Target, a streptococcal pyridoxal kinase: MGDNGRLYQGFDRDYVEAMKDFCQQADVIIPNLTEAALLTGSPYLEEGSYDMTTIENLLRNLSRLGPRKVILTGISFETEKIGLAYFDKETNQVIYRMRKRYQSHFYGSGDLLMAILSAGYFHNLDFLKVCDLALDFLNKVLLFTLSSGRPLKYGLCYEPYIGYLFNGINELLEEKNEK

Starting antibody Fv: VH: EVKLEESGGGLVQPGGSMKLSCAASGFTFSGFIMDWVRQSPEKGLEWVAEIINNGNNLAIHYAESVKGRFTVSRDDSKSSVYLQMNSLRAEDTGIYYCSGDQFDYWGQGTLVTVSA VL: QVVLTQSPGIMSASPGEKVTITCSASSSLDYMYWFQQKPGTSPKLWIYSTYLRASGVPARFRGSGSGTSYSLTISRMEAEDAATYYCQQEDSNPLTFGGGTKLEIK

Here is the predicted structure of the unmutated complex.
């Protein structure tokens, strides 16, 4: 795994190729910009160096690895916002979801985002709605974690907001079951 | 359970000053974004000010209509947030709510009347 | 600053009637919040993330919309739904509320 376009020690090119092989078997992938650059063999995209056309092209290239759905995280087009870009191969559309930015990077939220989206996948929920819930939840958790003084590298303090998350998931389940 | 309680409202003349307090209980106050929202018949709900404890830093934001006249502050040791209102105008009349955790919790409000 | 314009300002509905309240934004947003307020009480979060009901909100309430156009729908009006409803955006600074829609029971 790399960051800012650099490979960390222990993540050689063989590891990157293994990641590509896993992507071919996955239905959904959720890379950040560093992972996306490694997976596509393209330059790392610096904040301020890309527009929506650049991100759309990157999403399509990631989708060529096999996944039907691609969710690219840590996207920022203006300094006060950060979020994700969603691509579904079947609709051939790119959709952005942006939220207020409280830190310069989207650290520590990828595992929680993946867990929430996996729950949505297993319950066959609308991924866009699950993304919206996830972003709303992660913003609450991120701000709480920052104000507690806990370094983000130790993970997010999500426990106070578990009820909020469960309410959102239950609402999506109820909506799905209504005709 | 979380409880927010505003106090300090009342009658004040234009140009006067008033300080509102909001006391919180039933949660760890320091982790919450705190907001002041006011309500009047003419304008409905209007966001007034926000104070965020972002780690060891405070971020403070004001509505344009109150910037330079109002000052928000917080004292986490007392689980309280304050709104100092100066140079009050008739259009500042309304019920002032303290709201917490990104508008999940609301106090009952305190009435501020600015009238000659 | 994003201006939220609610329509109508006041309306009445009979029990069982479908009610739709709209909120128009002066610029494109990604999501909308809705609050319910009954006389003499504080606002309550009613809808978050455009369409998710807050805990305890009856299933007859639905939020929808995107971009500059959002709505709150009550599929079948009940007497307890008489209240003022406010849309709110937190997507762009500064935070803004709509002017409110007062919903009365006939």
């Amino acid at each position: 795994m790399g960051d800012n376009g650099r490979l960390y020690q222990g993540f050689d090119r063989d590891y990157v190729e293994a990641m590509k092989d896993f992507c071919q078997q996955a239905d959904v992938i959720i890379p950040n910009l560093t992972e996306a650059a490694l997976l596509t063999g393209s330059p790392y995209l610096e904040e301020g160096s890309y527009d929506m056309t650049t991100i759309e092209n990157l999403l399509r290239n990631l989708s060529r690895l096999g996944p039907r759905k691609v969710i690219l995280t840590g996207i920022s087009f203006e300094t006060e916002k950060i979020g994700l870009a969603y691509f579904d191969k079947e609709t051939n559309q790119v959709i952005y979801r942006m939220r207020k930015r409280y830190q310069s990077h989207f650290y520590g939220s990828g595992d929680l985002l993946m867990a929430i989206l996996s729950a949505g996948y297993f319950h066959n929920l609308d991924f866009l709605k699950v993304c919206d819930l996830a972003l709303d939840f992660l913003n609450k958790v991120l701000l709480f974690t920052l104000s507690s003084g806990r370094p983000l590298k130790y993970g997010l303090c999500y426990e106070p907001y578990i009820g909020y998350l469960f309410n959102g998931i239950n609402e999506l389940l109820e909506e799905k079951n209504e005709k | 359970e979380v409880k927010l309680e505003e106090s300090g409202g009342g009658l004040v003349q234009p140009g006067g000053s008033m300080k509102l307090s909001c006391a919180a209980s039933g949660f760890t106050f320091s982790g919450f974004i705190m907001d002041w929202v006011r309500q009047s018949p003419e304008k409905g709900l209007e966001w007034v000010a926000e104070i965020i404890n972002n780690g060891n830093n405070l971020a403070i934001h004001y509505a344009e209509s109150v910037k330079g006249r109002f000052t928000v502050s917080r004292d986490d040791s007392k689980s309280s947030v304050y709104l100092q209102m100066n140079s009050l105008r008739a259009e500042d009349t309304g019920i002032y709510y303290c709201s917490g955790d990104q508008f999940d919790y609301w106090g009952q409000g305190t009435l501020v009347t600015v009238s000659a | 600053q994003v201006v939220l314009t609610q329509s109508p300002g006041i309306m009445s509905a009979s029990p069982g009637e479908k009610v739709t309240i709209t909120c128009s934004a002066s610029s494109s947003l990604d999501y909308m919040y809705w609050f319910q307020q009954k006389p003499g009480t504080s606002p309550k979060l009613w809808i978050y993330s455009t369409y998710l009901r807050a805990s305890g909100v009856p299933a007859r309430f639905r939020g929808s919309g995107s971009g500059t156009s959002y709505s709150l729908t009550i599929s079948r009006m009940e007497a307890e739904d008489a209240a003022t409803y406010y849309c709110q955006q937190e997507d762009s600074n500064p935070l803004t509320f709509g002017g409110g829609t007062k919903l009365e029971i006939k």

The site spans target helix residues, including K129, D132, K140, L143 and E171, plus strand and loop residues such as M98, K100 and Y161. Numbering is sequential along each chain, and residues marked VH or VL are the antibody's. All structures and binding changes are computed predictions, unconfirmed by measurement.

## Mutant 1

Q: What does D to G at position 101 of VH do to the starting design?

A: Predicted affinity decreases. The aspartate hydrogen-bonds to target Y161, rests against it, and bonds through its backbone to target K140. Glycine only grazes them, and new contacts elsewhere apparently cannot compensate.

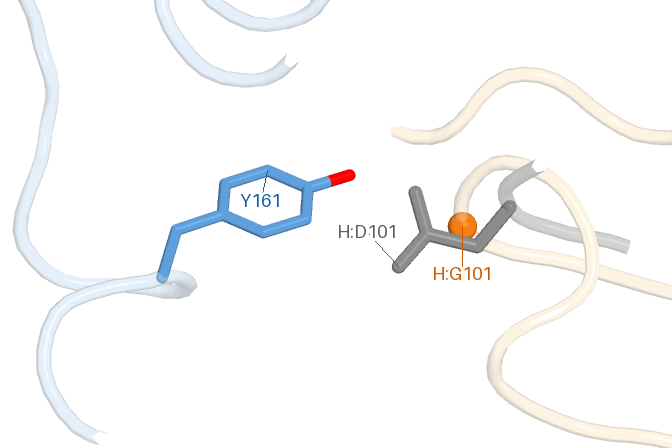
VH D to G at position 101 beside target Y161, with the old side chain gray, the new orange and target residues blue. Throughout, dashed lines are the polar contacts of just the one model drawn; the text counts only contacts that most of the models share.

## Mutant 2

Q: How does VH G to D at position 55 fare with VL Y to S at 31 and Y to W at 51?

A: Predicted affinity increases, making this the running best. VL W51 keeps the contact with target K129 and hydrogen bond to D132, and its larger ring reaches L172. VH 55 loses its backbone bond to target L146, and VL 31 largely releases target R99. No substitution can be credited alone.

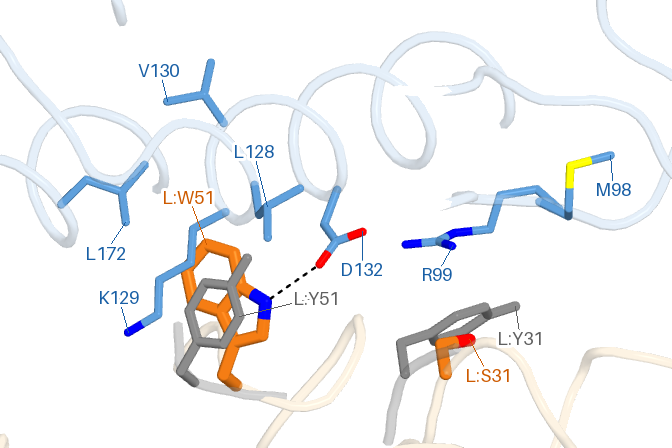
VL Y to W at 51 and Y to S at 31, with target R99, K129, D132 and L172.

## Mutant 3

Q: What follows from VL R to I at position 53, N to A at 93 and L to Y at 95?

A: Predicted affinity decreases sharply. Position 53 loses its salt bridge to target E171, and 93 its hydrogen bond to target K100, although VL Y95 forms one instead. Lost charge pairing may contribute.

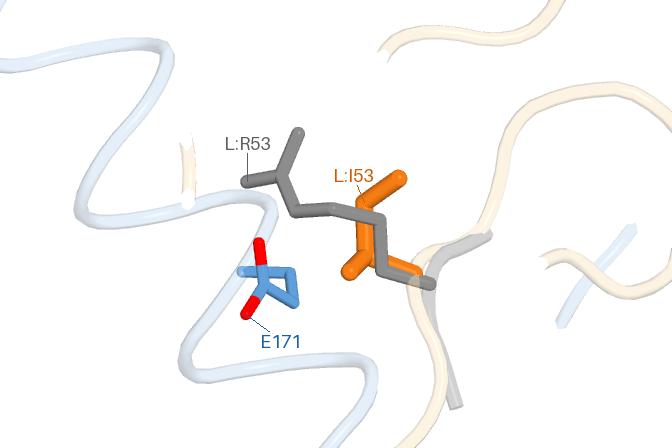
VL R to I at 53, with target E171.

## Mutant 4

Q: What about D to Q at position 91 of VL?

A: It is predicted to be harmless, without improving on the running best. Neutral glutamine gives up a salt bridge to target K81 and lies against M98. VH E50 pairs with target K100, perhaps compensating.

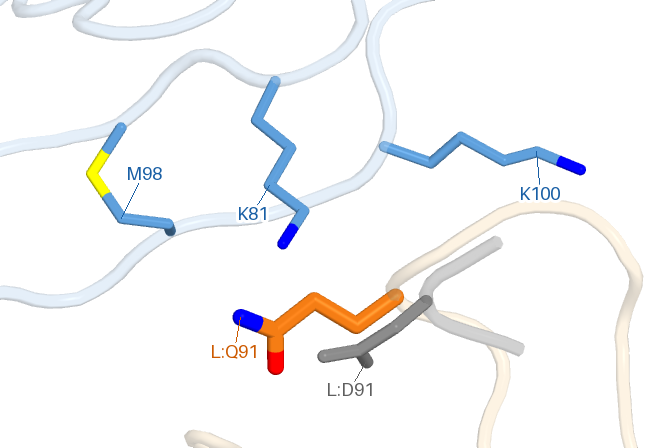
VL D to Q at 91, with target K81, M98 and K100.

## Mutant 5

Q: Does S to D at position 92 of VL matter?

A: Predicted affinity hardly moves. The serine only skims target K100. The aspartate pairs with target K81, but VL D30 and D91 stop doing so, suggesting that the lysine merely changes partners.

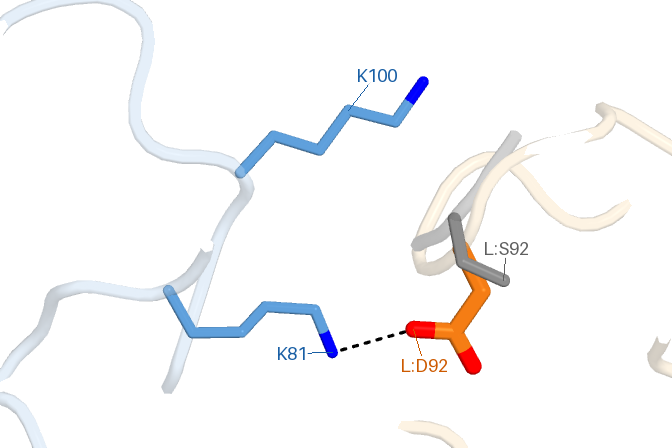
VL S to D at 92, with target K81 and K100.

## Mutant 6

Q: What happens with VH I to L at position 33 and Q to K at 102?

A: The pair is predicted to be helpful and becomes the running best. VH L33 loosens against target L143, which VH K102 touches as the glutamine did. Target L172 passes from VL W51 to VL L52. These shifts do not explain the gain.

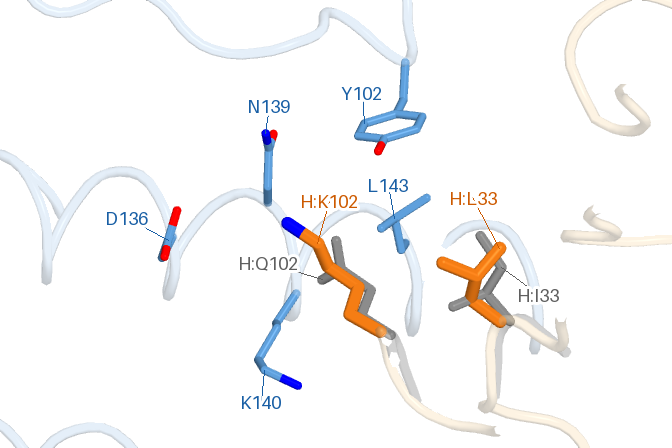
VH Q to K at 102 and I to L at 33, with target Y102, K140 and L143.

## Mutant 7

Q: How do VH K to H at position 102 and VL N to E at 93 compare?

A: Predicted affinity decreases steeply. The shorter histidine leaves target L143. VL E93 replaces a hydrogen bond to target K100 with a salt bridge, while the bridges to target K81 disappear. Either substitution could be responsible.

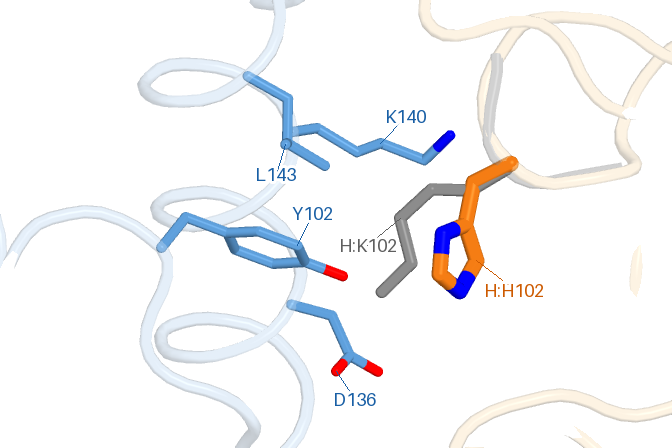
VH K to H at 102, with target Y102, K140 and L143.

## Mutant 8

Q: What comes of VH S to I at position 30 and N to D at 53, plus VL S to T at 49?

A: The set is predicted to be harmless. VH 30 and 53 lose hydrogen bonds along target L146 to S148, though the isoleucine leans on S148. VL T49 adds a hydrogen bond to target R99, so gains may balance losses.

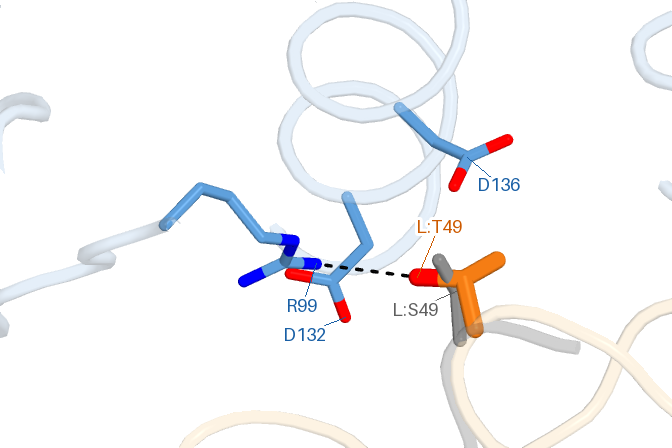
VL S to T at 49, with target R99, D132 and D136.

## Mutant 9

Q: What is the effect of G to A at position 31 of VH?

A: Predicted affinity holds steady. Glycine makes only glancing contacts, whereas the alanine's backbone bonds to target S147. VH S30 and R74 lose their bonds to that serine, which looks like an exchange.

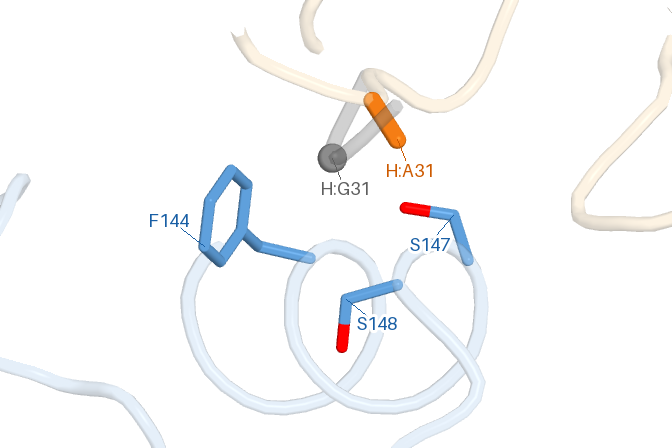
VH G to A at 31, with target F144, S147 and S148.

## Mutant 10

Q: And VH G to A at position 31 with VL E to Q at 90 and D to F at 91?

A: The combination is predicted to be harmless. VH A31 again bonds to target S147, and VL 90 stays peripheral. VL F91 lies against target K81 and M98, further suggesting that the salt bridge at 91 is dispensable.

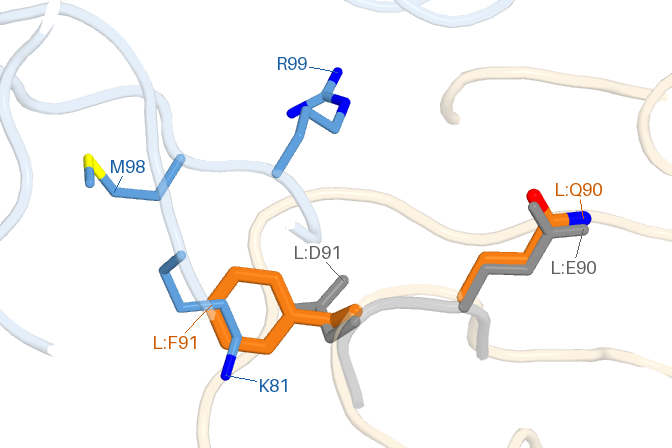
VL D to F at 91 and E to Q at 90, with target K81, M98 and R99.

## Mutant 11

Q: How do VH D to N at position 101 and K to I at 102 perform?

A: They are predicted to be harmful. Isoleucine preserves contact with target L143. Asparagine still hydrogen-bonds to target Y161 but loses the salt bridge and backbone bond to K140. That fits the glycine result, although position 102 may contribute.

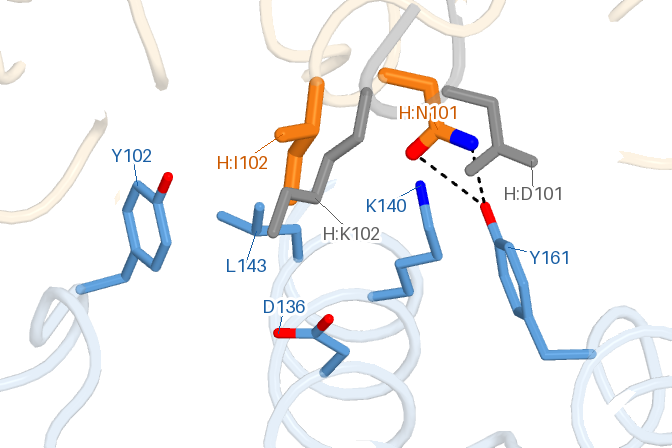
VH K to I at 102 and D to N at 101, with target K140, L143 and Y161.

## Mutant 12

Q: What results from VL D to I at position 30 and R to K at 53?

A: Predicted affinity decreases. Isoleucine retains contact with target M98 but cannot pair with K81. Lysine keeps the bridge to target E171 and adds E175. Other mutants shed the K81 bridge harmlessly, so the cause is unclear.

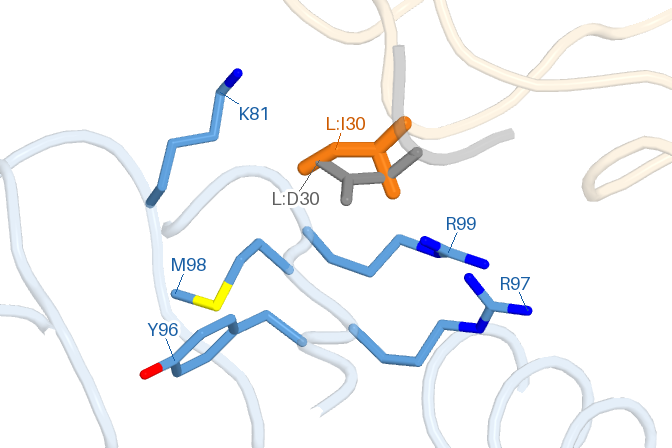
VL D to I at 30, with target K81, R97 and M98.

## Mutant 13

Q: What does E to R at position 90 of VL change?

A: Predicted affinity is essentially unchanged. Either residue only brushes target K100, probably too lightly for the charge reversal to matter.

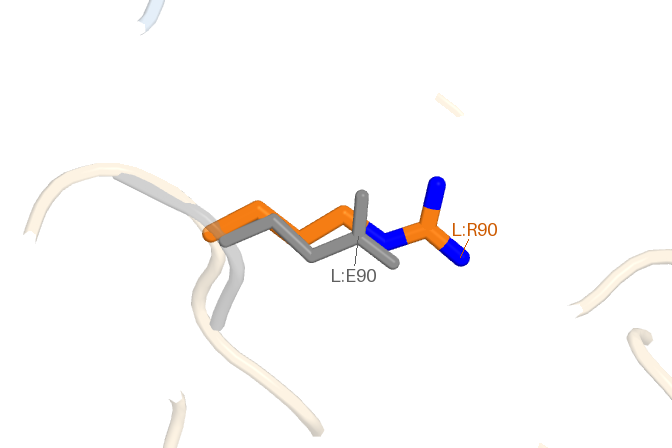
VL E to R at 90, with no target residue close enough to draw.

## Mutant 14

Q: What about VH S to K at position 30 with G to A at 31?

A: This is predicted to be harmless. Position 30 loses its backbone bonds to target S147 and S148, and the alanine makes only faint contact, so those bonds seem expendable.

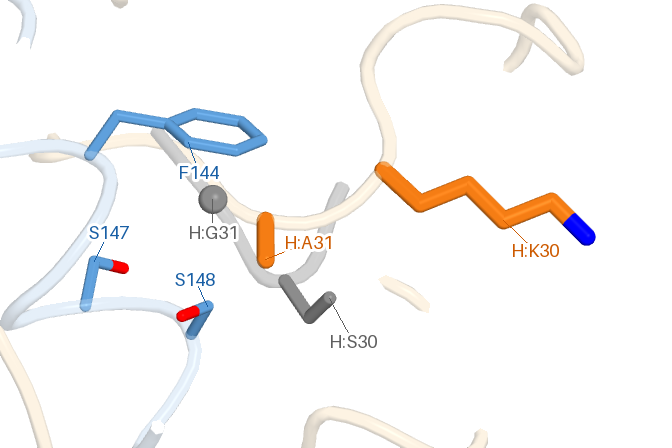
VH G to A at 31 and S to K at 30, with target F144, S147 and S148.

## Mutant 15

Q: How does L to F at position 52 of VL fare?

A: Predicted affinity increases, giving a new running best. Phenylalanine keeps the leucine's contacts with target L133 and L172 and extends to K129 and G168. Its broad ring likely covers this largely nonpolar patch better, even as the bridges to target K81 vanish.

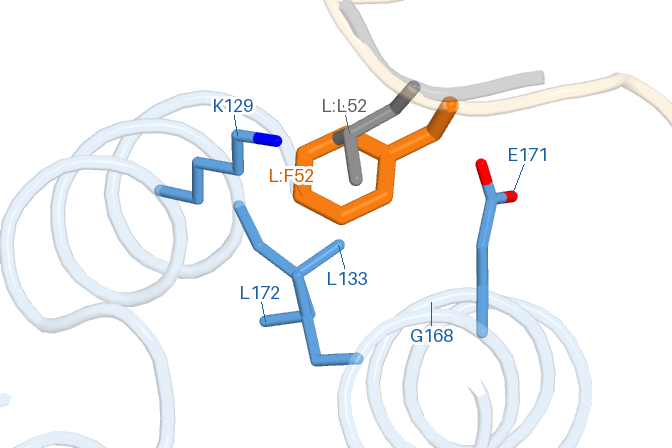
VL L to F at 52, with target K129, L133, G168 and L172.

## Mutant 16

Q: What follows from VH L to F at position 33, with VL S to G at 49 and F to Y at 52?

A: The set is predicted to be very harmful. VH F33 still meets target L143, and VL Y52 adds a bond to the target K129 backbone. Glycine drops the serine's hydrogen bonds to target R99 and D132, and VL Y33 loses target D136. That weakened polar network may be costly, but no substitution is isolated.

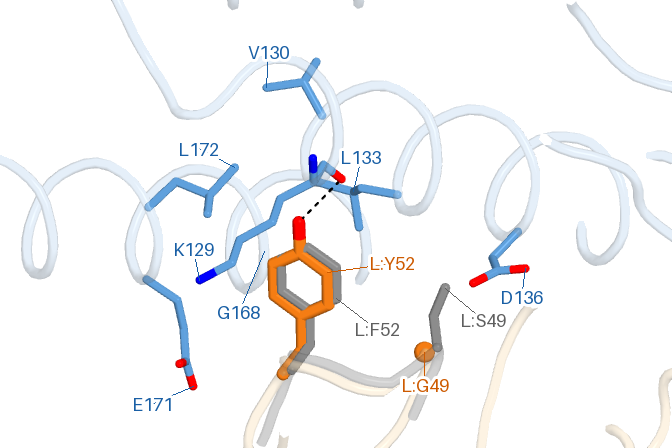
VL F to Y at 52 and S to G at 49, with target K129, L133, D136 and L172.

## What the target favors

Mutant 15 is the overall best, with predicted affinity far above the start. It carries the substitutions of mutants 2, 6 and 15: VH: EVKLEESGGGLVQPGGSMKLSCAASGFTFSGFLMDWVRQSPEKGLEWVAEIINNDNNLAIHYAESVKGRFTVSRDDSKSSVYLQMNSLRAEDTGIYYCSGDKFDYWGQGTLVTVSA VL: QVVLTQSPGIMSASPGEKVTITCSASSSLDSMYWFQQKPGTSPKLWIYSTWFRASGVPARFRGSGSGTSYSLTISRMEAEDAATYYCQQEDSNPLTFGGGTKLEIK

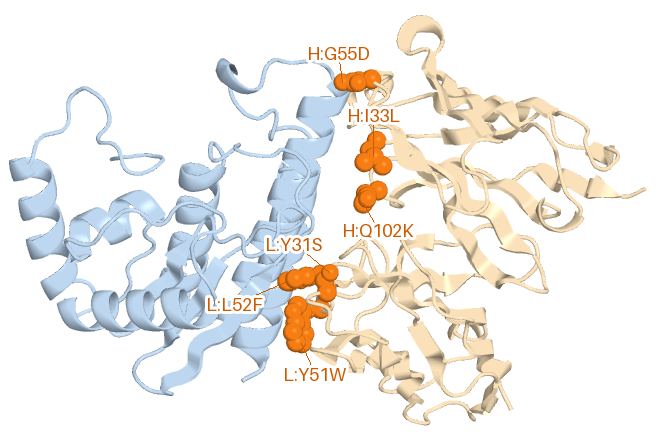
The final complex, with the target pale blue, the antibody pale orange and changed side chains as orange spheres.

The predictions most clearly favor aspartate at VH 101, against target K140 and Y161, and phenylalanine at VL 52, over target L133 and L172. Evidence from combined substitutions also supports VL W51 beside target K129 and D132, VL R53 facing target E171, a small hydroxyl side chain at VL 49 near target R99, and VH L33 and K102 on the target L143 side.

VH 30 and 31 and VL 90 to 92 tolerate the changes tried, and salt bridges to target K81 appear optional. The predictions argue against removing the VH 101 carboxylate and, less certainly, against glycine at VL 49, histidine at VH 102, or replacing VL R53 or N93.